Changing a minibinder against a Rothia VRR-NUC domain-containing protein

The target is a VRR-NUC domain-containing protein from Rothia, possibly a single domain of it.

Target sequence: MSASEIRLHNINQWTEKQFQDNVIDLAKQLGYDLIYHTHDSRRSQPGFPDLVLINSRTGRTLWRELKSAKGRIRKEQQMWIDGLKAAGHDAEVWRPEDWFSERIRNELLGKVVA

Starting binder sequence: GLLEQFEKLKKFFERLIKELSPSEDPELKKQAKDALDFLKKFDKKYDKYKKKKKKKGKKDDDDDEEEFEDEMEAALIQALIAAAELLRKLRS

Predicted structure:
Amino acid sequence: MSASEIRLHNINQWTEKQFQDNVIDLAKQLGYDLIYHTHDSRRSQPGFPDLVLINSRTGRTLWRELKSAKGRIRKEQQMWIDGLKAAGHDAEVWRPEDWFSERIRNELLGKVVA
Amino acid sequence: GLLEQFEKLKKFFERLIKELSPSEDPELKKQAKDALDFLKKFDKKYDKYKKKKKKKGKKDDDDDEEEFEDEMEAALIQALIAAAELLRKLRS
């Protein structure tokens, strides 16, 4: 098994909590200073995205539902994402594979990924 | 926590209000002021909750605490949405 395959396997084993913590740390490093995140899903609005990430200097704002590699998107979560997209907001789902591929880093940086 | 994020948002709106004058859109400045006022009204609500909790017996503290924390989170989400909308309009 290649080093790359081992790294992906380990990242795919992240719990949602571990994934969230790593994403938040990266977002802070990249200048995101207004961050909402859930500690307990029972306390959020039904289906509201796990993360709201705002860089107040650039105005870049991301709404992100975080899922483990195997986690399913609930209906309420999809409704929130669809509604935010329809309102013109950058709302998407992130999974650990998106960390490995650097999609998450690129989206935080505002880069267009082909 | 939640209280820290409330303070960061209040500071953000205060800064934005100062920076939006005199040549900025008055509507955006009003929206920032309304958001700040909303957060300040919640501070008063939180103070009342703390006083009520001190006087109340312990029997139902968990249910009251959960209800208030849900209300705090909803208020924070509303304020974050307002911040994101203002920033999006300023970037356009």

All structures and binding effects here are model predictions, not experimental findings.

Step 1. The reference, meaning the best design so far, is the starting binder. Its Leu80 and Ile81, in helix 3, pack against target Tyr36 and Trp63, respectively. After L80A + I81W, does it bind more or less avidly?

Result: Far less avidly, the model predicts, and no reliable pose emerges. Alanine may leave a gap, or tryptophan may be too large; the pair cannot separate these effects.

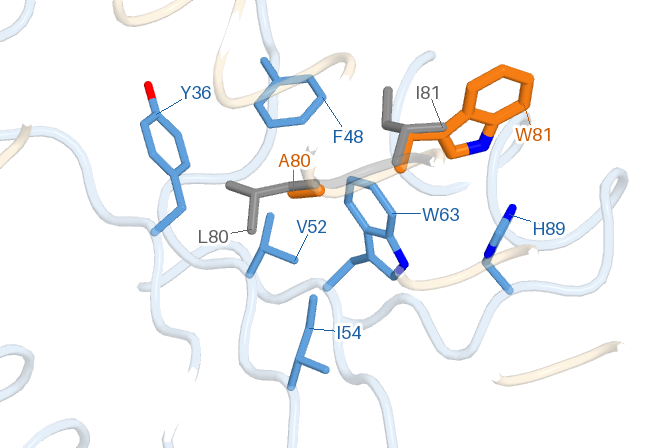
L80A + I81W near target Tyr36 and Trp63, with old side chains gray, new ones orange and target residues blue. Here and below, any dashes link polar atoms that lie close in one sampled model; the text follows the consensus of the predictions, so the two can differ.

Step 2. In binder helix 3, Asp70 grazes target Arg42 and Arg43, while Glu85 hydrogen-bonds to target His89. Does binding get worse or better with D70N + E85R?

Result: Most likely neither, by prediction. Asn70 rests against target Ser44, and Arg85 finds no lasting partner. The bond to His89 may be dispensable, or its loss offset.

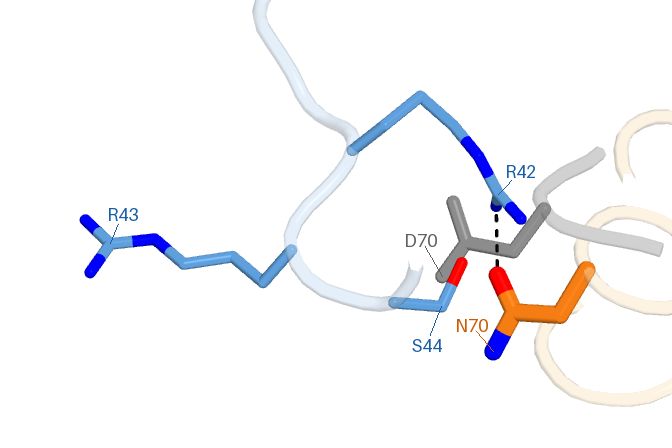
D70N beside target Arg42, Arg43 and Ser44.

Step 3. Lys8, in binder helix 1, only brushes target Asp33 and Leu34. Does K8R weaken or strengthen the association?

Result: It is predicted to do neither. Arginine keeps the positive charge and the same faint contacts.

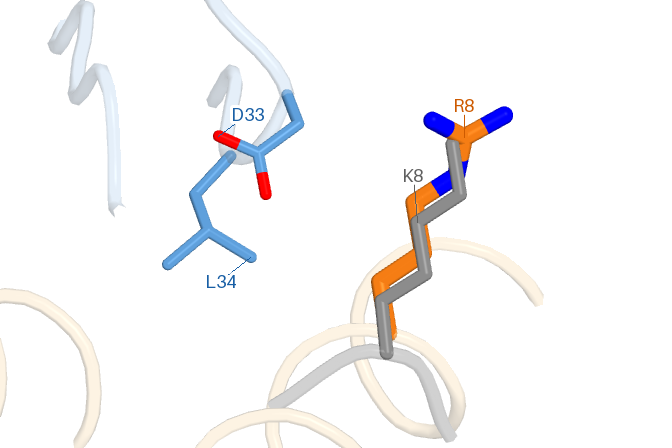
K8R beside target Asp33 and Leu34.

Step 4. Ala84, in binder helix 3, sits against target Thr61. After A84Y, is binding more or less avid?

Result: Less avid, in the model, with no dependable pose. A space that suits a methyl group probably cannot hold an aromatic ring.

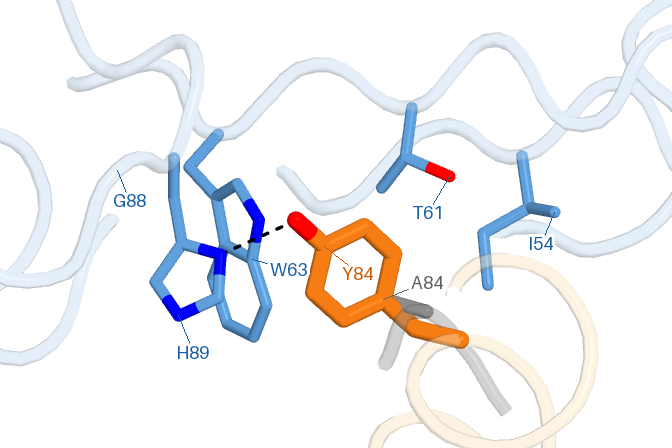
A84Y near target Ile54, Thr61 and Trp63.

Step 5. Binder Ala74, also in helix 3, has no consistent target contact, whereas Ala84 meets target Thr61. Is A74F + A84G worse or better for binding?

Result: Worse, as computed. Phe74 reaches target Gln45, but Gly84 only skims target Ile54, Thr61 and His89. Glycine may cost packing and helix stability, though the phenylalanine could share the blame.

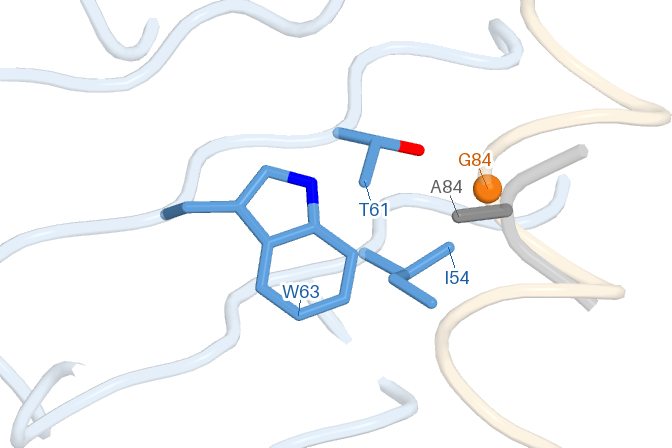
A84G near target Ile54, Thr61 and Trp63.

Step 6. Arg15, in binder helix 1, lightly touches target Ser56. Does R15F weaken or strengthen the association?

Result: It weakens the predicted association and leaves the pose uncertain. So faint a contact explains little, but this spot may prefer a flexible, charged side chain.

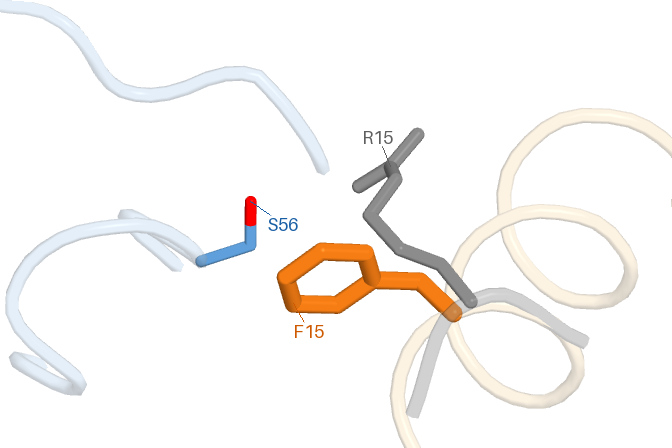
R15F beside target Ser56.

Step 7. Arg91, at the end of binder helix 3, lies against target Gly59. After R91M, does the binder hold on more or less avidly?

Result: Apparently neither; modelled binding looks unchanged. Met91 packs against target Thr58 and Gly59, suggesting that a long side chain can serve here without a charge.

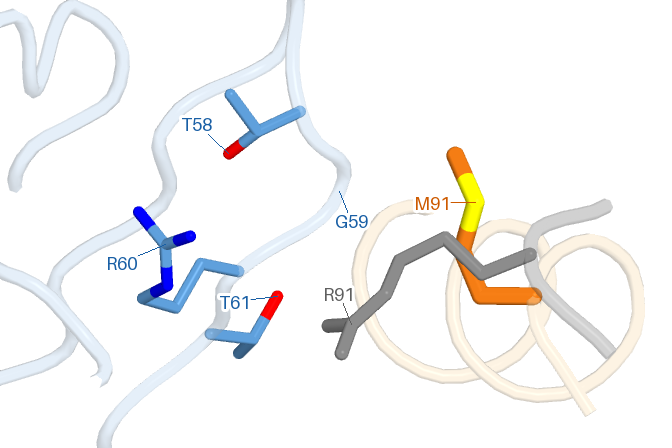
R91M beside target Thr58, Gly59, Arg60 and Thr61.

Step 8. Binder Ala74 has no regular partner on the target. Does binding get worse or better with A74G?

Result: Neither, the prediction suggests. Gly74 also stays clear of the target, and binder Arg91 loses its contact with target Gly59 at no evident cost.

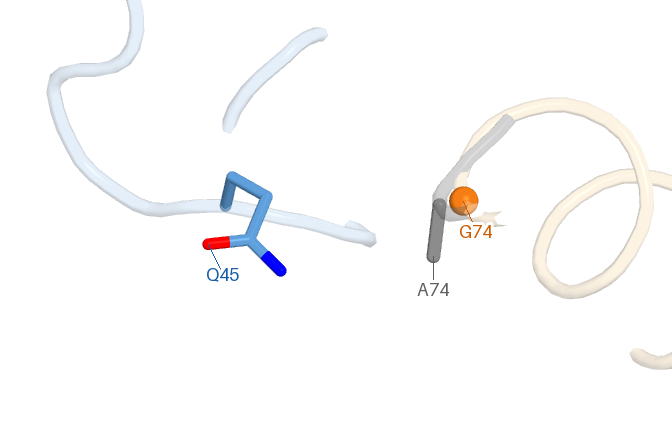
A74G near target Gln45.

Step 9. Binder Ala84 rests its methyl group on target Thr61. Does A84K weaken or strengthen the association?

Result: It weakens it greatly in the model, which settles on no trustworthy pose. Lysine probably crowds the site as tyrosine would, and may also bury a charge.

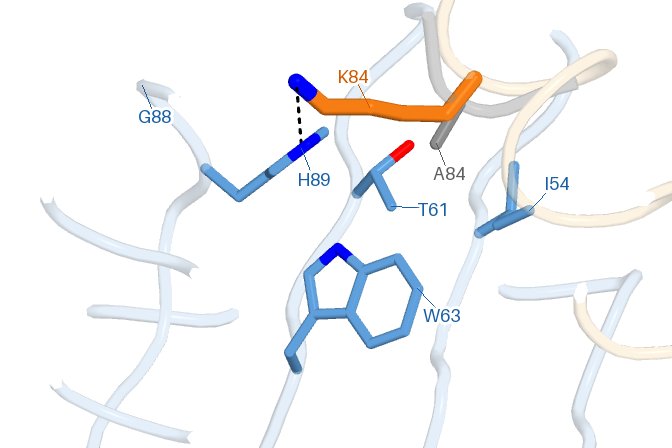
A84K near target Ile54, Thr61 and Trp63.

Step 10. Pro22, in binder helix 1, makes no sustained contact with the target. After P22E, is binding more or less avid?

Result: Far more avid, by prediction, and this variant becomes the reference. Glu22 has no steady target contact either, but the interface shifts. Binder Gln5 packs against target Tyr36 and moves its hydrogen bond from the backbone of target Ile35 to that of His37, while binder Asp70 meets target Ser44. Binder Leu9 and Glu73 lose packing against target Leu34 and Tyr36, respectively. The effect looks indirect: proline cannot donate a backbone hydrogen bond, so replacing it may let the helix settle differently.

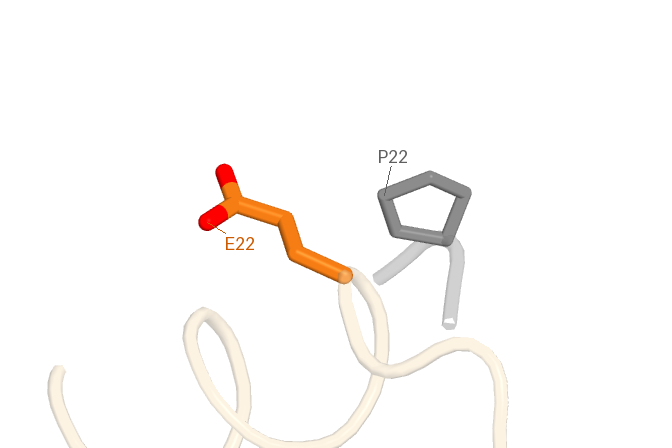
P22E, with the earlier binder superimposed on the variant's pose and no target residue near enough to draw.

Step 11. Gln5, in binder helix 1, now packs against target Tyr36 and hydrogen-bonds to the backbone of His37. Is Q5M worse or better for binding?

Result: Most likely neither, as computed. Met5 gives up the hydrogen bond but lies against target Leu34 and Tyr36, so nonpolar packing may make up the difference.

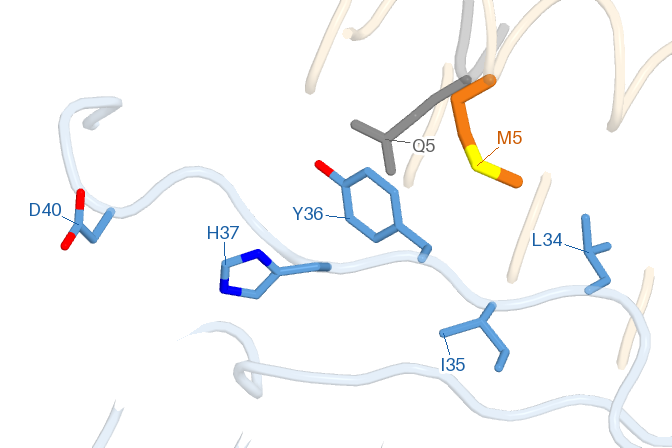
Q5M beside target Leu34, Tyr36 and His37.

Step 12. Leu9, in binder helix 1, now only grazes target Leu34. Does L9I weaken or strengthen the association?

Result: It strengthens the predicted association, and the reference now carries P22E + L9I. Ile9 brushes target Leu34 and Tyr36, while binder Phe12 and Leu87 lose contact with target Ser56 and Gly59, respectively. These contacts hardly explain the gain; the branched shape may simply seat the helix better.

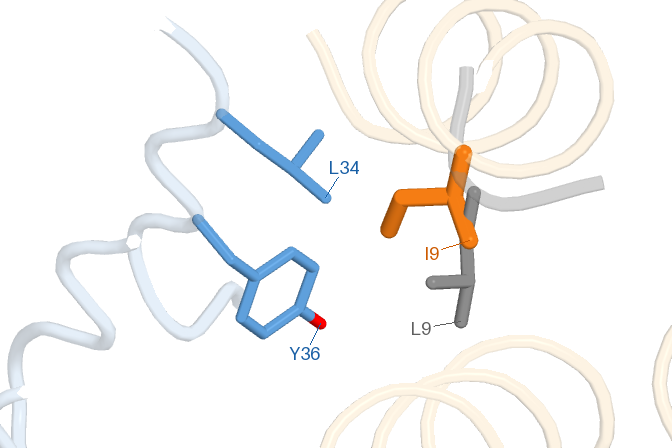
L9I beside target Leu34 and Tyr36.

Step 13. Binder Ile9 skims target Leu34 and Tyr36, and binder Ala84 meets target Thr61. After I9G + A84Q, is binding more or less avid?

Result: Far less avid, the model indicates, and no convincing pose remains. Glutamine fits the pattern of larger residues faring poorly at 84, but glycine at 9 also removes a hydrophobic side chain, so either could be responsible.

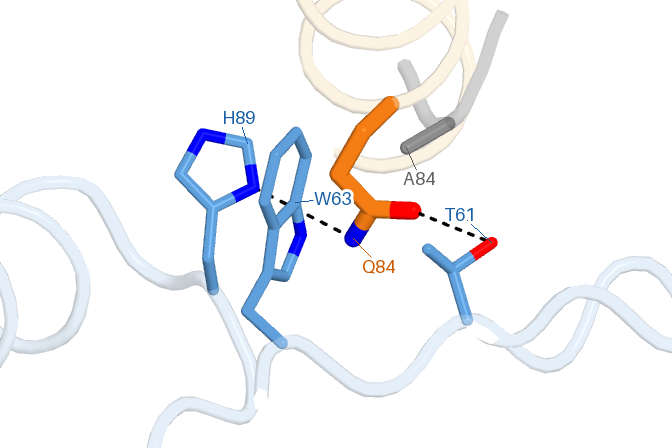
A84Q near target Thr61, Trp63 and His89.

Step 14. Leu2, in binder helix 1, touches target His39. Binder Arg91 now hydrogen-bonds to the backbone of target Ser56 and Arg57 and packs against Thr58 and Gly59. Does binding get worse or better with L2M + R91Y?

Result: Worse, by prediction. Tyr91 keeps those contacts and adds packing against target Arg57, but Met2 leaves the target. Binder Gln5 loses its bond to target His37, and binder Glu85 replaces Arg88 in bonding to target His89. Helix 1 may be less well anchored, though neither change is tested alone.

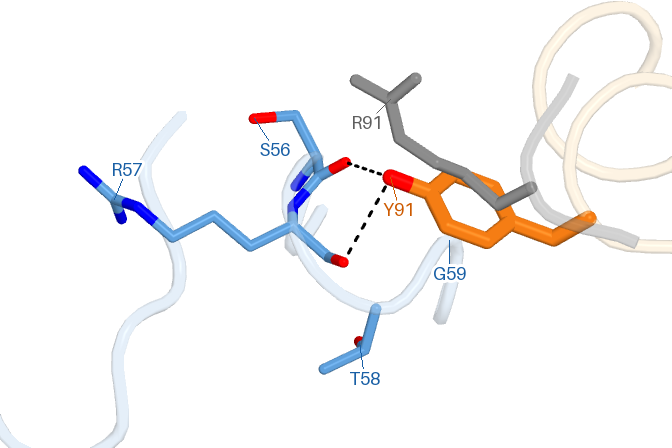
R91Y beside target Ser56, Arg57, Thr58 and Gly59.

Step 15. Glu66, in binder helix 3, forms a salt bridge with target Arg43. Does E66Q weaken or strengthen the association?

Result: Neither, in the model. Gln66 only brushes target Arg42 and Arg43, and binder Asp70 also loses its packing against Arg43. The salt bridge probably adds little, as is common where water competes for the charges.

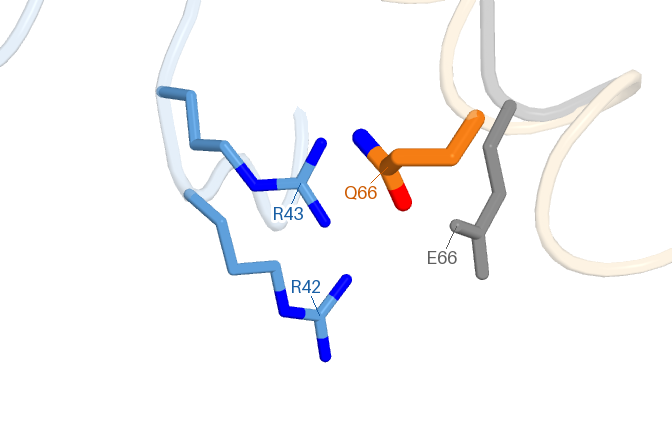
E66Q beside target Arg42 and Arg43.

Step 16. Binder Lys8 makes glancing contact with target Leu34. After K8Q, is binding more or less avid?

Result: Apparently neither; predicted binding holds level. Gln8 skims target Leu34 and Ile35, and binder Phe12 regains target Ser56. Position 8 seems peripheral and indifferent to losing its charge.

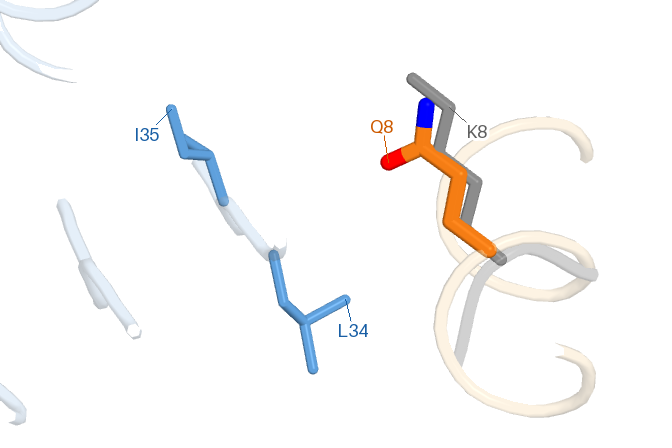
K8Q beside target Leu34 and Ile35.

Step 17. Binder Leu2 rests on target His39. Glu73, in binder helix 3, packs against target Tyr36 and His39 and hydrogen-bonds to Tyr36, Ser44 and the His39 backbone. Is L2Y + E73N worse or better for binding?

Result: Worse, as modelled. Tyr2 still meets target His39, but Asn73 retains only the bond to target Tyr36. The shorter, neutral side chain probably cannot span glutamate's network, although the tyrosine may contribute too.

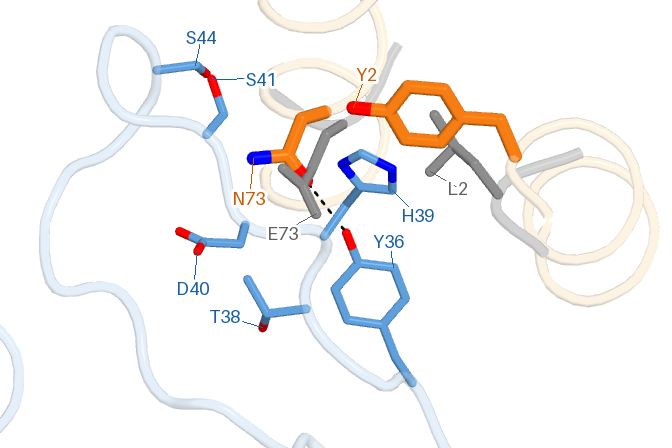
L2Y + E73N near target Tyr36, His39 and Ser44.

Step 18. In binder helix 3, Leu76 packs against target Tyr36 and Ile81 against target Trp63. Does L76A + I81F weaken or strengthen the association?

Result: It strengthens it, the model predicts, and both changes join the reference. Ala76 still touches target Tyr36, while Phe81 contacts target Phe48, Trp63, Leu84 and His89. Binder Ile9 now packs against target Tyr36, and binder Phe12 against target Ile54 and Ser56, although binder Arg88 loses its hydrogen bonds to the target. The ring plausibly fills a largely hydrophobic patch, but it cannot be credited separately from L76A. The tryptophan of step 1 is bulkier and comes without Leu80, either of which could explain the contrast.

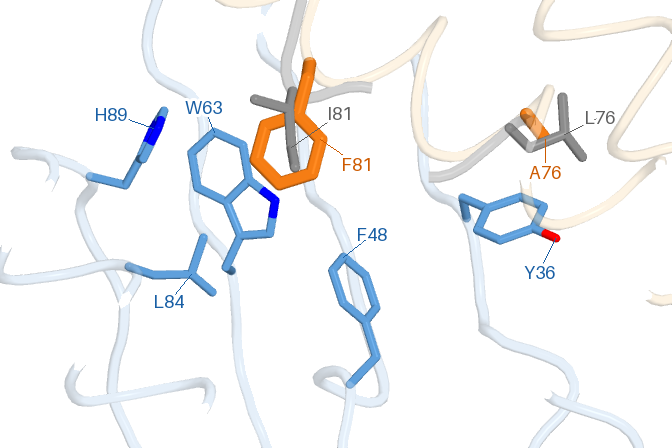
L76A + I81F near target Tyr36, Phe48, Trp63, Leu84 and His89.

The best design overall carries L9I + P22E + L76A + I81F. It is predicted to bind far better than the starting binder, with a confidently modelled interface.

Final binder sequence: GLLEQFEKIKKFFERLIKELSESEDPELKKQAKDALDFLKKFDKKYDKYKKKKKKKGKKDDDDDEEEFEDEMEAAAIQALFAAAELLRKLRS

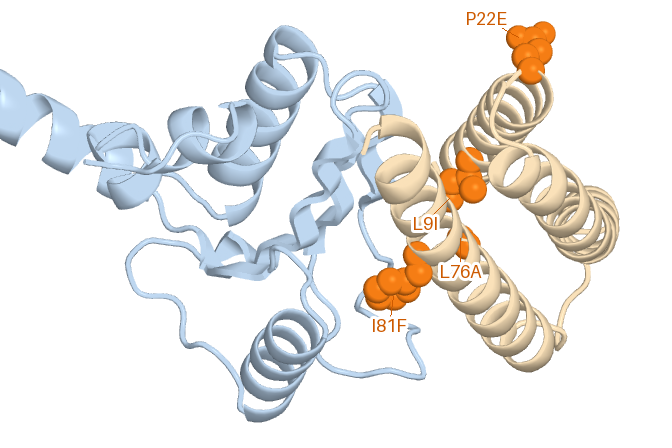
The final complex, with the target pale blue, the binder pale orange and side chains that differ from the start shown as orange spheres.

The predictions favor a binder that surrounds target Tyr36 using helices 1 and 3. Binder Gln5, Phe6, Ile9, Glu73, Ala76 and Leu80 all pack against it. Glutamate appears well suited to 73, where it hydrogen-bonds to that tyrosine and to the backbone of target His39. Position 9 prefers isoleucine to leucine, while 5 accepts glutamine or methionine.

The neighboring surface favors hydrophobic side chains of matching size: binder Phe12 against target Leu34 and Ile54, binder Ile77 against target Phe48, and binder Phe81, introduced with Ala76, against target Phe48 and Trp63. Binder position 84, facing target Thr61 and Trp63, does best as alanine. Binder Arg15 forms a salt bridge with target Asp33 in the final model, and away from the interface, glutamate is strongly favored over proline at 22.

Binder positions 8, 66 and 91 tolerate some substitution with little predicted effect. The predictions argue against larger residues at 84 and phenylalanine at 15. With less certainty, because the changes come in pairs, they also discourage trimming Ile9, Glu73 or Leu80, replacing Leu2, or placing glycine at 84 or tryptophan at 81.